A nanobody against a HicB family antitoxin

A phenylalanine on a helix of the target lay at the center of the modelled site, flanked by small and aliphatic side chains and by an arginine one turn away. The target was a type II toxin-antitoxin system HicB family antitoxin from a Polyangiaceae bacterium, possibly a single domain of it, and the binder was a nanobody. All structures and binding outcomes described here were computational estimates, and none was measured.

Target sequence: MKSGRGVRVVRQDDGKLAARLPGRPECVGYGTTDVEAIAELFAVRTELEGHDAPRLRPADDGGWWAESARHPGCTARGETPAEAIAAVRRMEERWR

Starting nanobody: EVQLVESGGGLVQAGGSLRLSCVASGIIFDDDLLAWYRQPPGNERDWVATIWRTITIYADSVKGRFTVSRDNAKNTLYLQMNSLEPEDTATYYCWDFNDDIWGQGTLVTVSS

Predicted complex (target, then binder):
Amino acid sequence: MKSGRGVRVVRQDDGKLAARLPGRPECVGYGTTDVEAIAELFAVRTELEGHDAPRLRPADDGGWWAESARHPGCTARGETPAEAIAAVRRMEERWR
Amino acid sequence: EVQLVESGGGLVQAGGSLRLSCVASGIIFDDDLLAWYRQPPGNERDWVATIWRTITIYADSVKGRFTVSRDNAKNTLYLQMNSLEPEDTATYYCWDFNDDIWGQGTLVTVSS
Repeated sequence: MKSGRGVRVVRQDDGKLAARLPGRPECVGYGTTDVEAIAELFAVRTELEGHDAPRLRPADDGGWWAESARHPGCTARGETPAEAIAAVRRMEERWR
Repeated sequence: EVQLVESGGGLVQAGGSLRLSCVASGIIFDDDLLAWYRQPPGNERDWVATIWRTITIYADSVKGRFTVSRDNAKNTLYLQMNSLEPEDTATYYCWDFNDDIWGQGTLVTVSS
């Protein structure tokens, strides 16, 4: 069988679902239902492939940092890739 | 070599229907997250619908009119478009999220 290349939805220890793209740890979406988790995964991937995509990197404590492509040095942290992206987008709106 | 090939586009009157197909070769769709996008003339590419297994998600502008589906035995993604409107005129693309692969597109023109 294929080595798990497809999207997987897995229950986390806290009961939430995680939709993941194997080999791309930043491509993950969470939700209480499959639909929510898949929708968030798709939104994260869309942001990362869009024009001016923020750059994500894992934080040492398990969260994520996002850096704005529009404003170097404009960074924000989130618990998840989606939250980090949303946070940096809010920072961009106020960046001077 | 991996290829996605769309078909089924054409000229249709407002209120009509079309069914688009996207056939994959070189990969197997089974657990891939797949999507339809469209690019209206002179505009950027817009998301239309997404499918993973049996879970489907639609842009608000197409809900109730478009249905995305798949046939794993044929390695094919479908978009059934009903109640077409002139603003649905666009080149329609299928996209494999997992491999980041696009088809060449198929043109849909909806006339008044």

Residues were numbered sequentially along each chain, without an antibody numbering scheme. In the starting model, that phenylalanine, Phe42, was surrounded by the nanobody's Leu33, Ala35, Tyr37, Trp47, Thr50, Trp95 and Phe97. CDR2 lay along the same helix, while nanobody Asp32 and Asp99 formed salt bridges with Arg5 in the target's N-terminal loop. Each mutant was built from and compared with the incumbent, the best design up to that point. Replacements were always in the nanobody.

The first mutant changed isoleucine 28 to tryptophan in CDR1 and phenylalanine 97 to glutamine in CDR3. Ile28 had grazed target Lys2 and Arg5, whereas Phe97 had rested against Val7, Leu21, Leu41, Phe42 and Arg45, with a backbone hydrogen bond involving Arg45. The mutant underperformed in silico and gave no reliable binding pose. A polar amide was probably a poor substitute for a ring in such hydrophobic surroundings, although the tryptophan may have contributed.

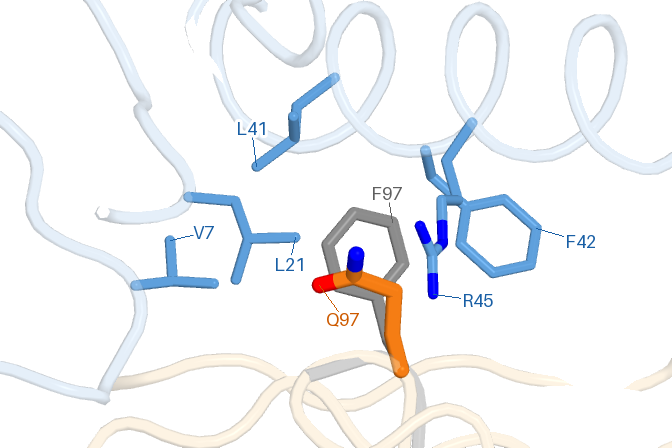
Phenylalanine 97 to glutamine, overlaid on the earlier pose near target Val7, Leu21, Phe42 and Arg45, with the old side chain gray, the new one orange and target residues blue. Each close-up shows one of several predicted models, with close polar atoms joined by dashes; a bond that most other predictions lack is treated as absent in the text.

Leucine 33 to tyrosine in CDR1 was combined with phenylalanine 97 to histidine. Both original residues had contacted target Phe42. The pair ranked worse, and the nanobody could not be placed with confidence. Both replacements brought polar groups toward a nonpolar ring, which may explain the result.

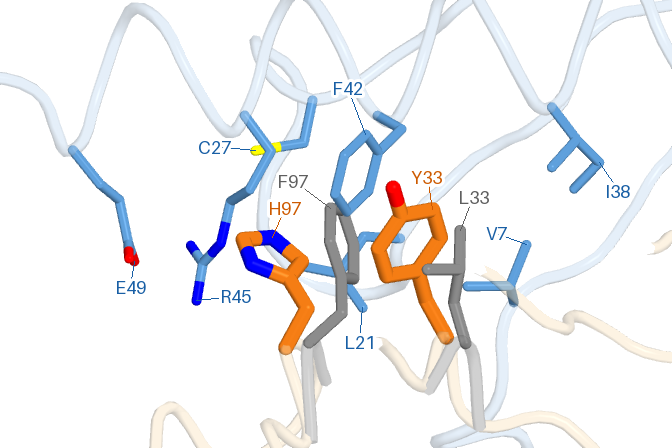
Leucine 33 to tyrosine and phenylalanine 97 to histidine, overlaid near target Val7, Ile38, Phe42 and Arg45.

Another mutant carried isoleucine 28 to aspartate and, in CDR2, arginine 53 to glutamate. Ile28 had been peripheral, near target Lys2 and Arg5, and Arg53 had lacked a stable partner. Predicted affinity decreased, and the pose became uncertain. The original contacts did not explain this, though the added negative charge may have been unfavorable near a helix bearing acidic residues.

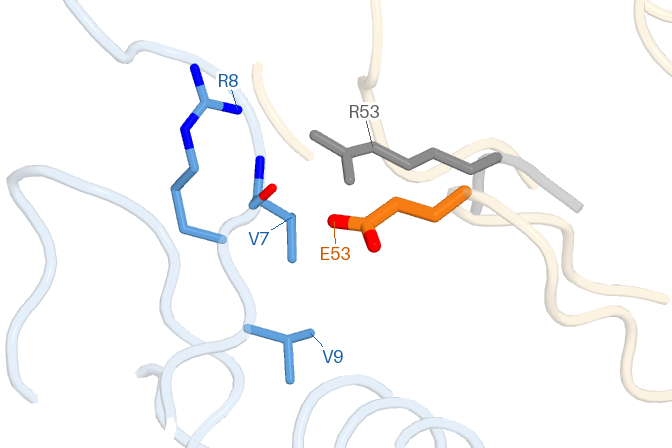
Arginine 53 to glutamate, overlaid near target Val7, Arg8 and Val9.

Isoleucine 57 to glutamate was tested alone, at a CDR2 position that had covered target Ile38 and Ala39. The replacement was predicted to be damaging and left no dependable model of the complex. A carboxylate there would presumably have shed water without gaining a polar partner.

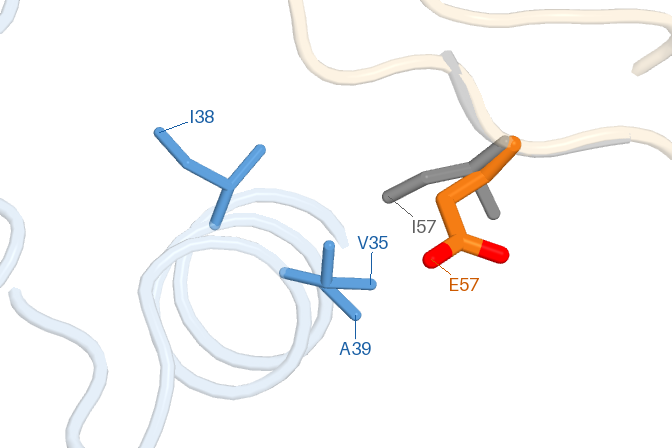
Isoleucine 57 to glutamate, overlaid near target Val35, Ile38 and Ala39.

Leucine 33 to tryptophan and alanine 35 to methionine enlarged two CDR1 residues that had bordered target Phe42. This mutant ranked below the incumbent, with no well-defined pose. Both new side chains were hydrophobic, so crowding around the target's ring was a likelier cause than polarity.

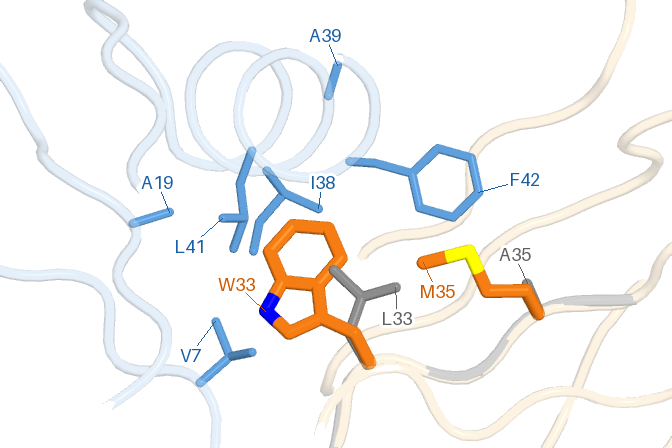
Leucine 33 to tryptophan and alanine 35 to methionine, overlaid near target Ile38, Leu41 and Phe42.

Arginine 53 to lysine was paired with isoleucine 57 to methionine. Arg53 had made no lasting contact, and Ile57 had lain over target Ile38 and Ala39. The mutant outperformed the starting design in silico and became the incumbent. Met57 covered the same residues, while Lys53 remained without a steady partner. Flexible, unbranched methionine may have fitted the helix surface more closely, but the two replacements were not separated.

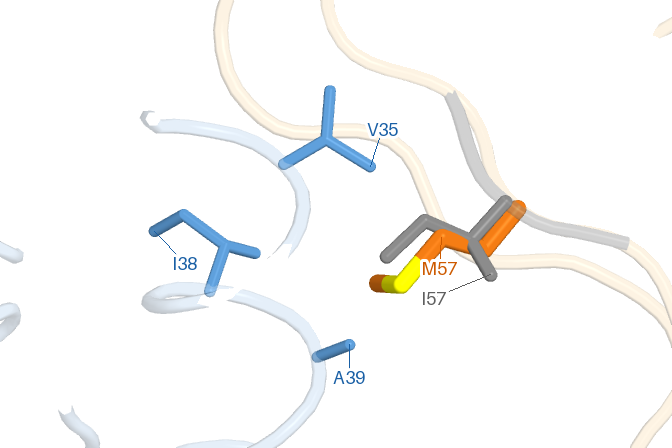
Isoleucine 57 to methionine beside target Val35, Ile38 and Ala39.

Aspartate 32 to leucine altered a CDR1 residue that, in the new incumbent, only brushed target Arg5. It was predicted to strengthen binding and was carried forward. Leu32 made slight contact with target Gly6, and the neighboring nanobody Asp31 now settled against that glycine. With the original salt bridge already gone, removing the charge probably cost little and may have let the two loops approach more closely.

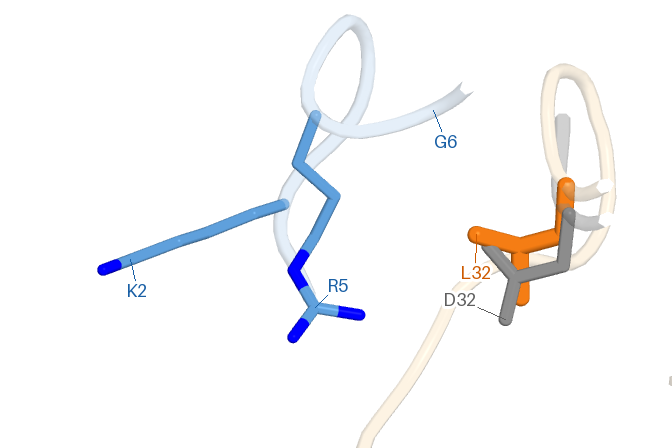
Aspartate 32 to leucine beside target Lys2, Arg5 and Gly6.

The next mutant combined phenylalanine 29 to serine in CDR1 with tryptophan 52 to isoleucine in CDR2. Phe29 had no consistent target contact, whereas Trp52 had touched target Val7, Val9 and Ile38 and hydrogen-bonded to the Val7 backbone. Predicted affinity increased greatly, and both replacements were retained. The nanobody shifted, with Ile52 meeting target Val35 and Ile38 and Ser29 remaining out of contact. In the framework, Tyr37 gained contact with target Met1 and a hydrogen bond to Arg45, and Trp47 reached Thr46. Nanobody Ile28 lost contact with target Met1, and Asp31 lost both its contact with Gly6 and its backbone hydrogen bond with Val7. The smaller residue at 52 may have allowed a better seat along the helix, although a role for Ser29 could not be excluded.

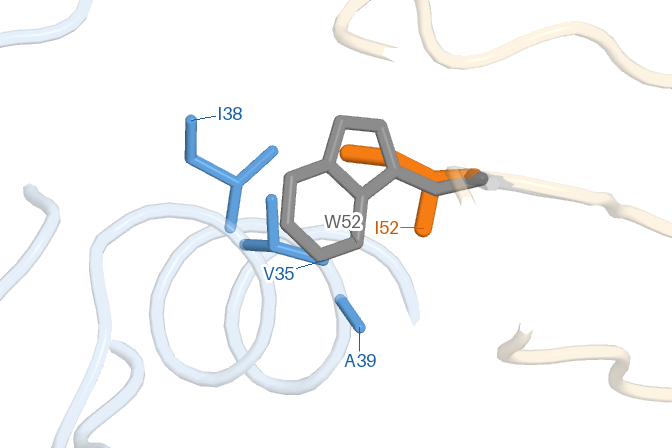
Tryptophan 52 to isoleucine near target Val35, Ile38 and Ala39, with the old binder overlaid on the new pose.

Leucine 33 to glycine was then tested with aspartate 99 to phenylalanine in CDR3. Leu33 had pressed against target Phe42, and Asp99 had shared a backbone hydrogen bond with Arg5. The mutant ranked far worse and had no trustworthy pose. Glycine would have left a gap beside Phe42, while phenylalanine removed a negative charge near an arginine; either could have been responsible.

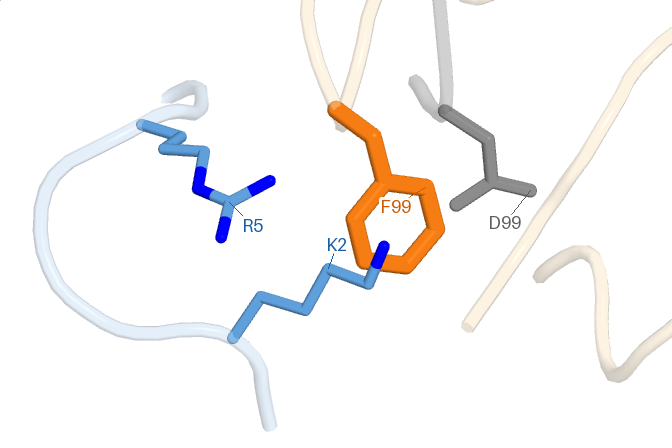
Aspartate 99 to phenylalanine near target Lys2 and Arg5.

Alanine 35 to proline accompanied phenylalanine 97 to methionine. Ala35 had only skimmed target Phe42, while Phe97 now spanned Ser3, Gly4, Phe42 and Arg45 and formed a backbone-to-backbone hydrogen bond with Gly4. These replacements were predicted to weaken binding substantially. In a shifted pose, Pro35 contacted Phe42, and Met97 kept Phe42 and Arg45, with a backbone hydrogen bond to the latter, but lost Ser3 and Gly4. Nanobody Asp31 regained target Gly6 and Val7, and Leu32 met Arg5, but Leu33 left Phe42 and Tyr37 lost Met1 and Arg45. This partial return to the earlier arrangement may have reflected loss of the aromatic ring or distortion of the strand by proline.

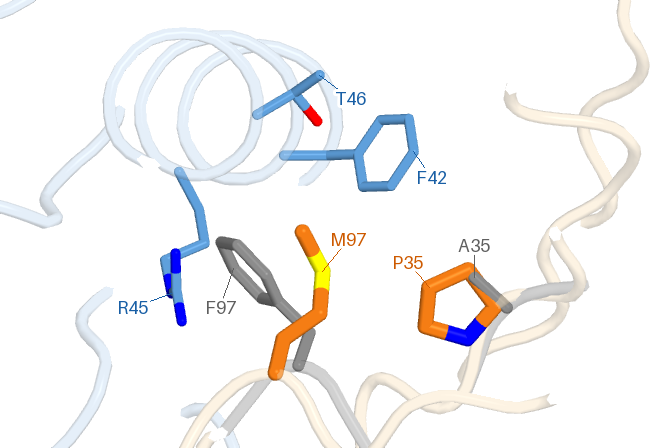
Alanine 35 to proline and phenylalanine 97 to methionine near target Phe42, Arg45 and Thr46, with the old binder overlaid on the new pose.

Methionine 57 to isoleucine restored a starting residue and was combined with aspartate 99 to asparagine. Met57 had by then come to lie against target Ala39 and Phe42, and Asp99 had its backbone hydrogen bond with Arg5. The mutant underperformed markedly in silico, and its placement was unresolved. Asparagine could in principle have kept that bond, so the lost charge or the shorter, branched isoleucine was a more plausible cause.

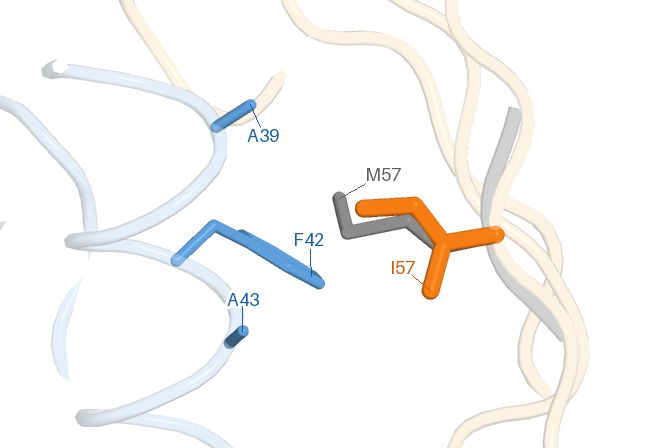
Methionine 57 to isoleucine, overlaid near target Ala39, Phe42 and Ala43.

Phenylalanine 97 to histidine was revisited alongside aspartate 99 to tyrosine. Phe97 had linked the target's N-terminal loop to Phe42 and Arg45, and Asp99 had engaged Arg5. Predicted affinity decreased sharply, and no convincing pose emerged. The more polar ring at 97 and the bulky neutral residue at 99 could each have unsettled CDR3.

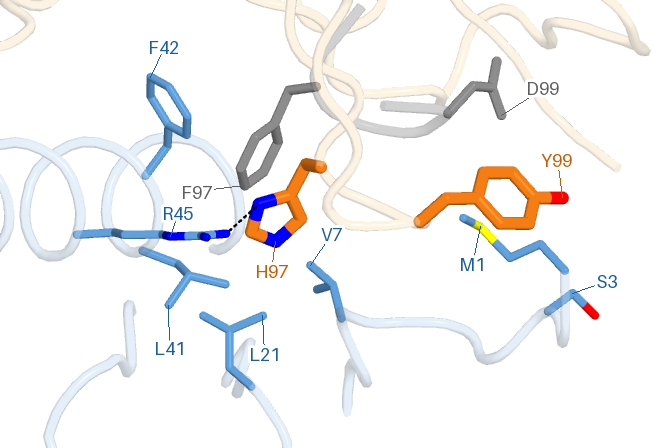
Phenylalanine 97 to histidine and aspartate 99 to tyrosine near target Ser3, Val7, Phe42 and Arg45.

Leucine 33 to valine was joined by aspartate 100 to alanine in CDR3. Leu33 had contacted target Phe42, and Asp100 had rested against Ser3 and Arg5. The combination was predicted to be highly damaging, with no reliable docking arrangement. Valine may have been too short to reach Phe42, and alanine removed an acidic group beside the basic N-terminal loop.

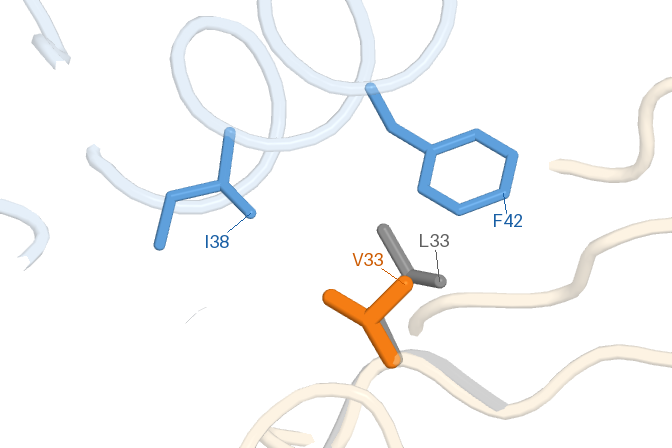
Leucine 33 to valine, overlaid near target Ile38 and Phe42.

Threonine 54 to aspartate in CDR2 was paired with asparagine 98 to phenylalanine in CDR3. Thr54 had no persistent partner, and Asn98 had made only marginal contact with target Gly4 and Arg5. This mutant ranked better and replaced the incumbent. Phe98 nestled against target Gly4, Val7 and Ile38, whereas Asp54 made no steady contact. The ring probably filled a nonpolar space between loop and helix, though the aspartate's contribution was not tested separately.

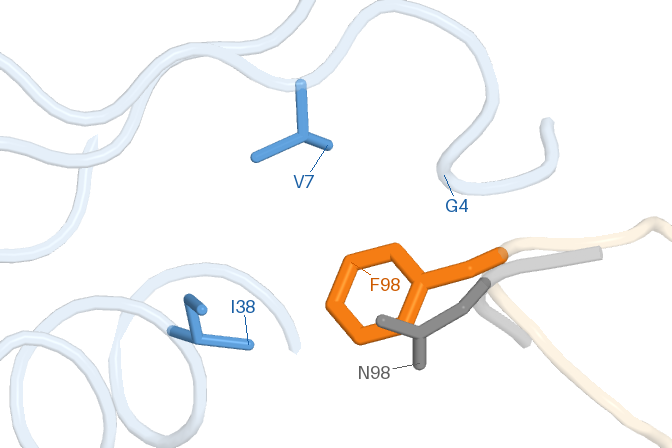
Asparagine 98 to phenylalanine beside target Gly4, Val7 and Ile38.

Methionine 57 to leucine was examined alone, where methionine had covered target Ala39 and Phe42. Although conservative, it was predicted to weaken binding greatly. Leu57 made only glancing contact with Ala39, Phe42 and Ala43. Hydrophobicity alone therefore seemed insufficient, and methionine's length and flexibility probably mattered.

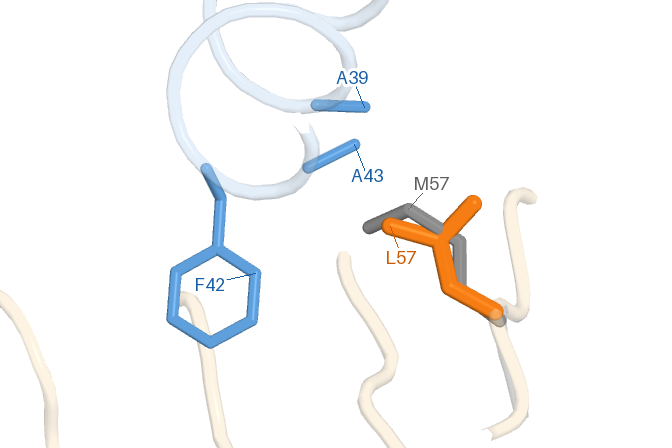
Methionine 57 to leucine beside target Ala39, Phe42 and Ala43.

Leucine 33 to tyrosine was tried with alanine 35 to glutamine. Leu33 had abutted target Phe42, and Ala35 had lightly touched it. The mutant ranked far below the incumbent and could not be positioned reliably. Larger, more polar side chains probably suited the confined space around that ring poorly.

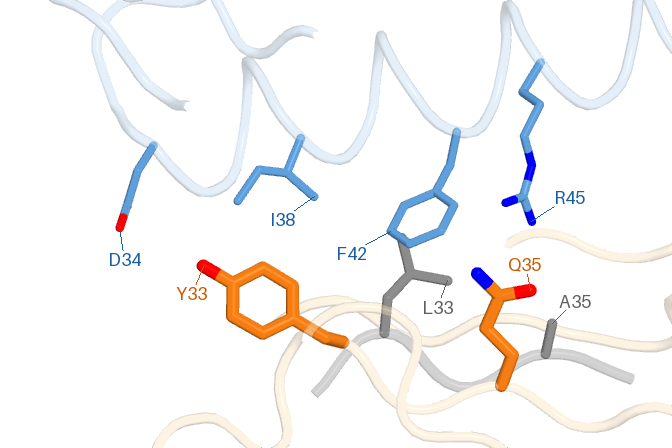
Leucine 33 to tyrosine and alanine 35 to glutamine near target Ile38, Phe42 and Arg45.

Phenylalanine 98 to leucine altered the residue lying against target Gly4, Val7 and Ile38. Predicted affinity decreased considerably. Leu98 kept Val7 and formed a backbone-to-backbone hydrogen bond with Gly6, but lost Gly4 and Ile38. As the pose shifted, nanobody Ala35 met target Phe42 and Phe97 met Ile38, while Leu33, Tyr37 and Ile55 lost Phe42, Met1 and Glu36, respectively. This single replacement suggested that the larger, flat ring helped hold the whole interface in position.

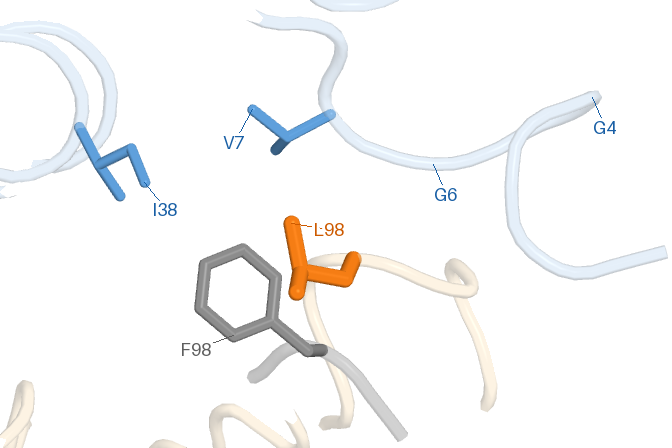
Phenylalanine 98 to leucine beside target Gly4, Gly6, Val7 and Ile38.

The best design overall carried Ser29, Leu32, Ile52, Lys53, Asp54, Met57 and Phe98. It ranked far better than the starting nanobody, and its interface was predicted with confidence.

Final nanobody: EVQLVESGGGLVQAGGSLRLSCVASGIISDDLLLAWYRQPPGNERDWVATIIKDITMYADSVKGRFTVSRDNAKNTLYLQMNSLEPEDTATYYCWDFFDDIWGQGTLVTVSS

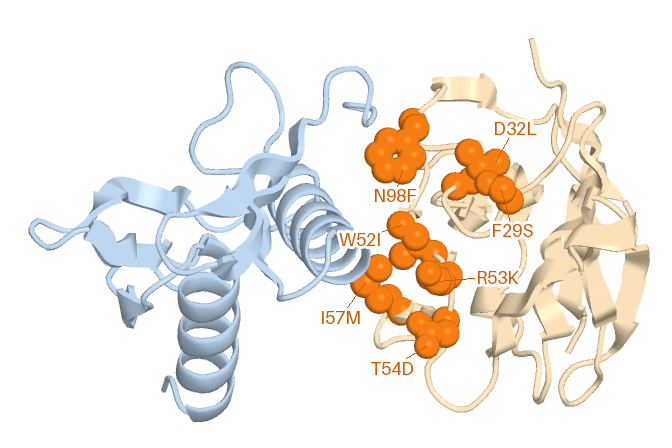
The final complex, with the target pale blue, the binder pale orange and side chains that differ from the start shown as orange spheres.

The predictions favored a closely fitted, largely hydrophobic enclosure for target Phe42, built from nanobody Leu33, Trp47, Thr50, Met57 and Phe97, with a small alanine at 35. Along the helix, they favored aliphatic residues at 52 and 55 against target Val35, Ile38 and Ala39. Aromatic rings at 97 and 98 bridged the helix and the N-terminal loop. Polar contacts completed the modelled interface: nanobody Tyr37 with target Arg45, Asp46 with His51, and Asp99 and Asp100 beside Arg5.

Single replacements gave the clearest guidance, favoring methionine over leucine at 57, phenylalanine over leucine at 98 and leucine over aspartate at 32, and disfavoring glutamate at 57. With less certainty, because the evidence came from paired replacements, the predictions argued against resizing Leu33, enlarging Ala35, replacing Phe97 or removing the acidic residues at 99 and 100.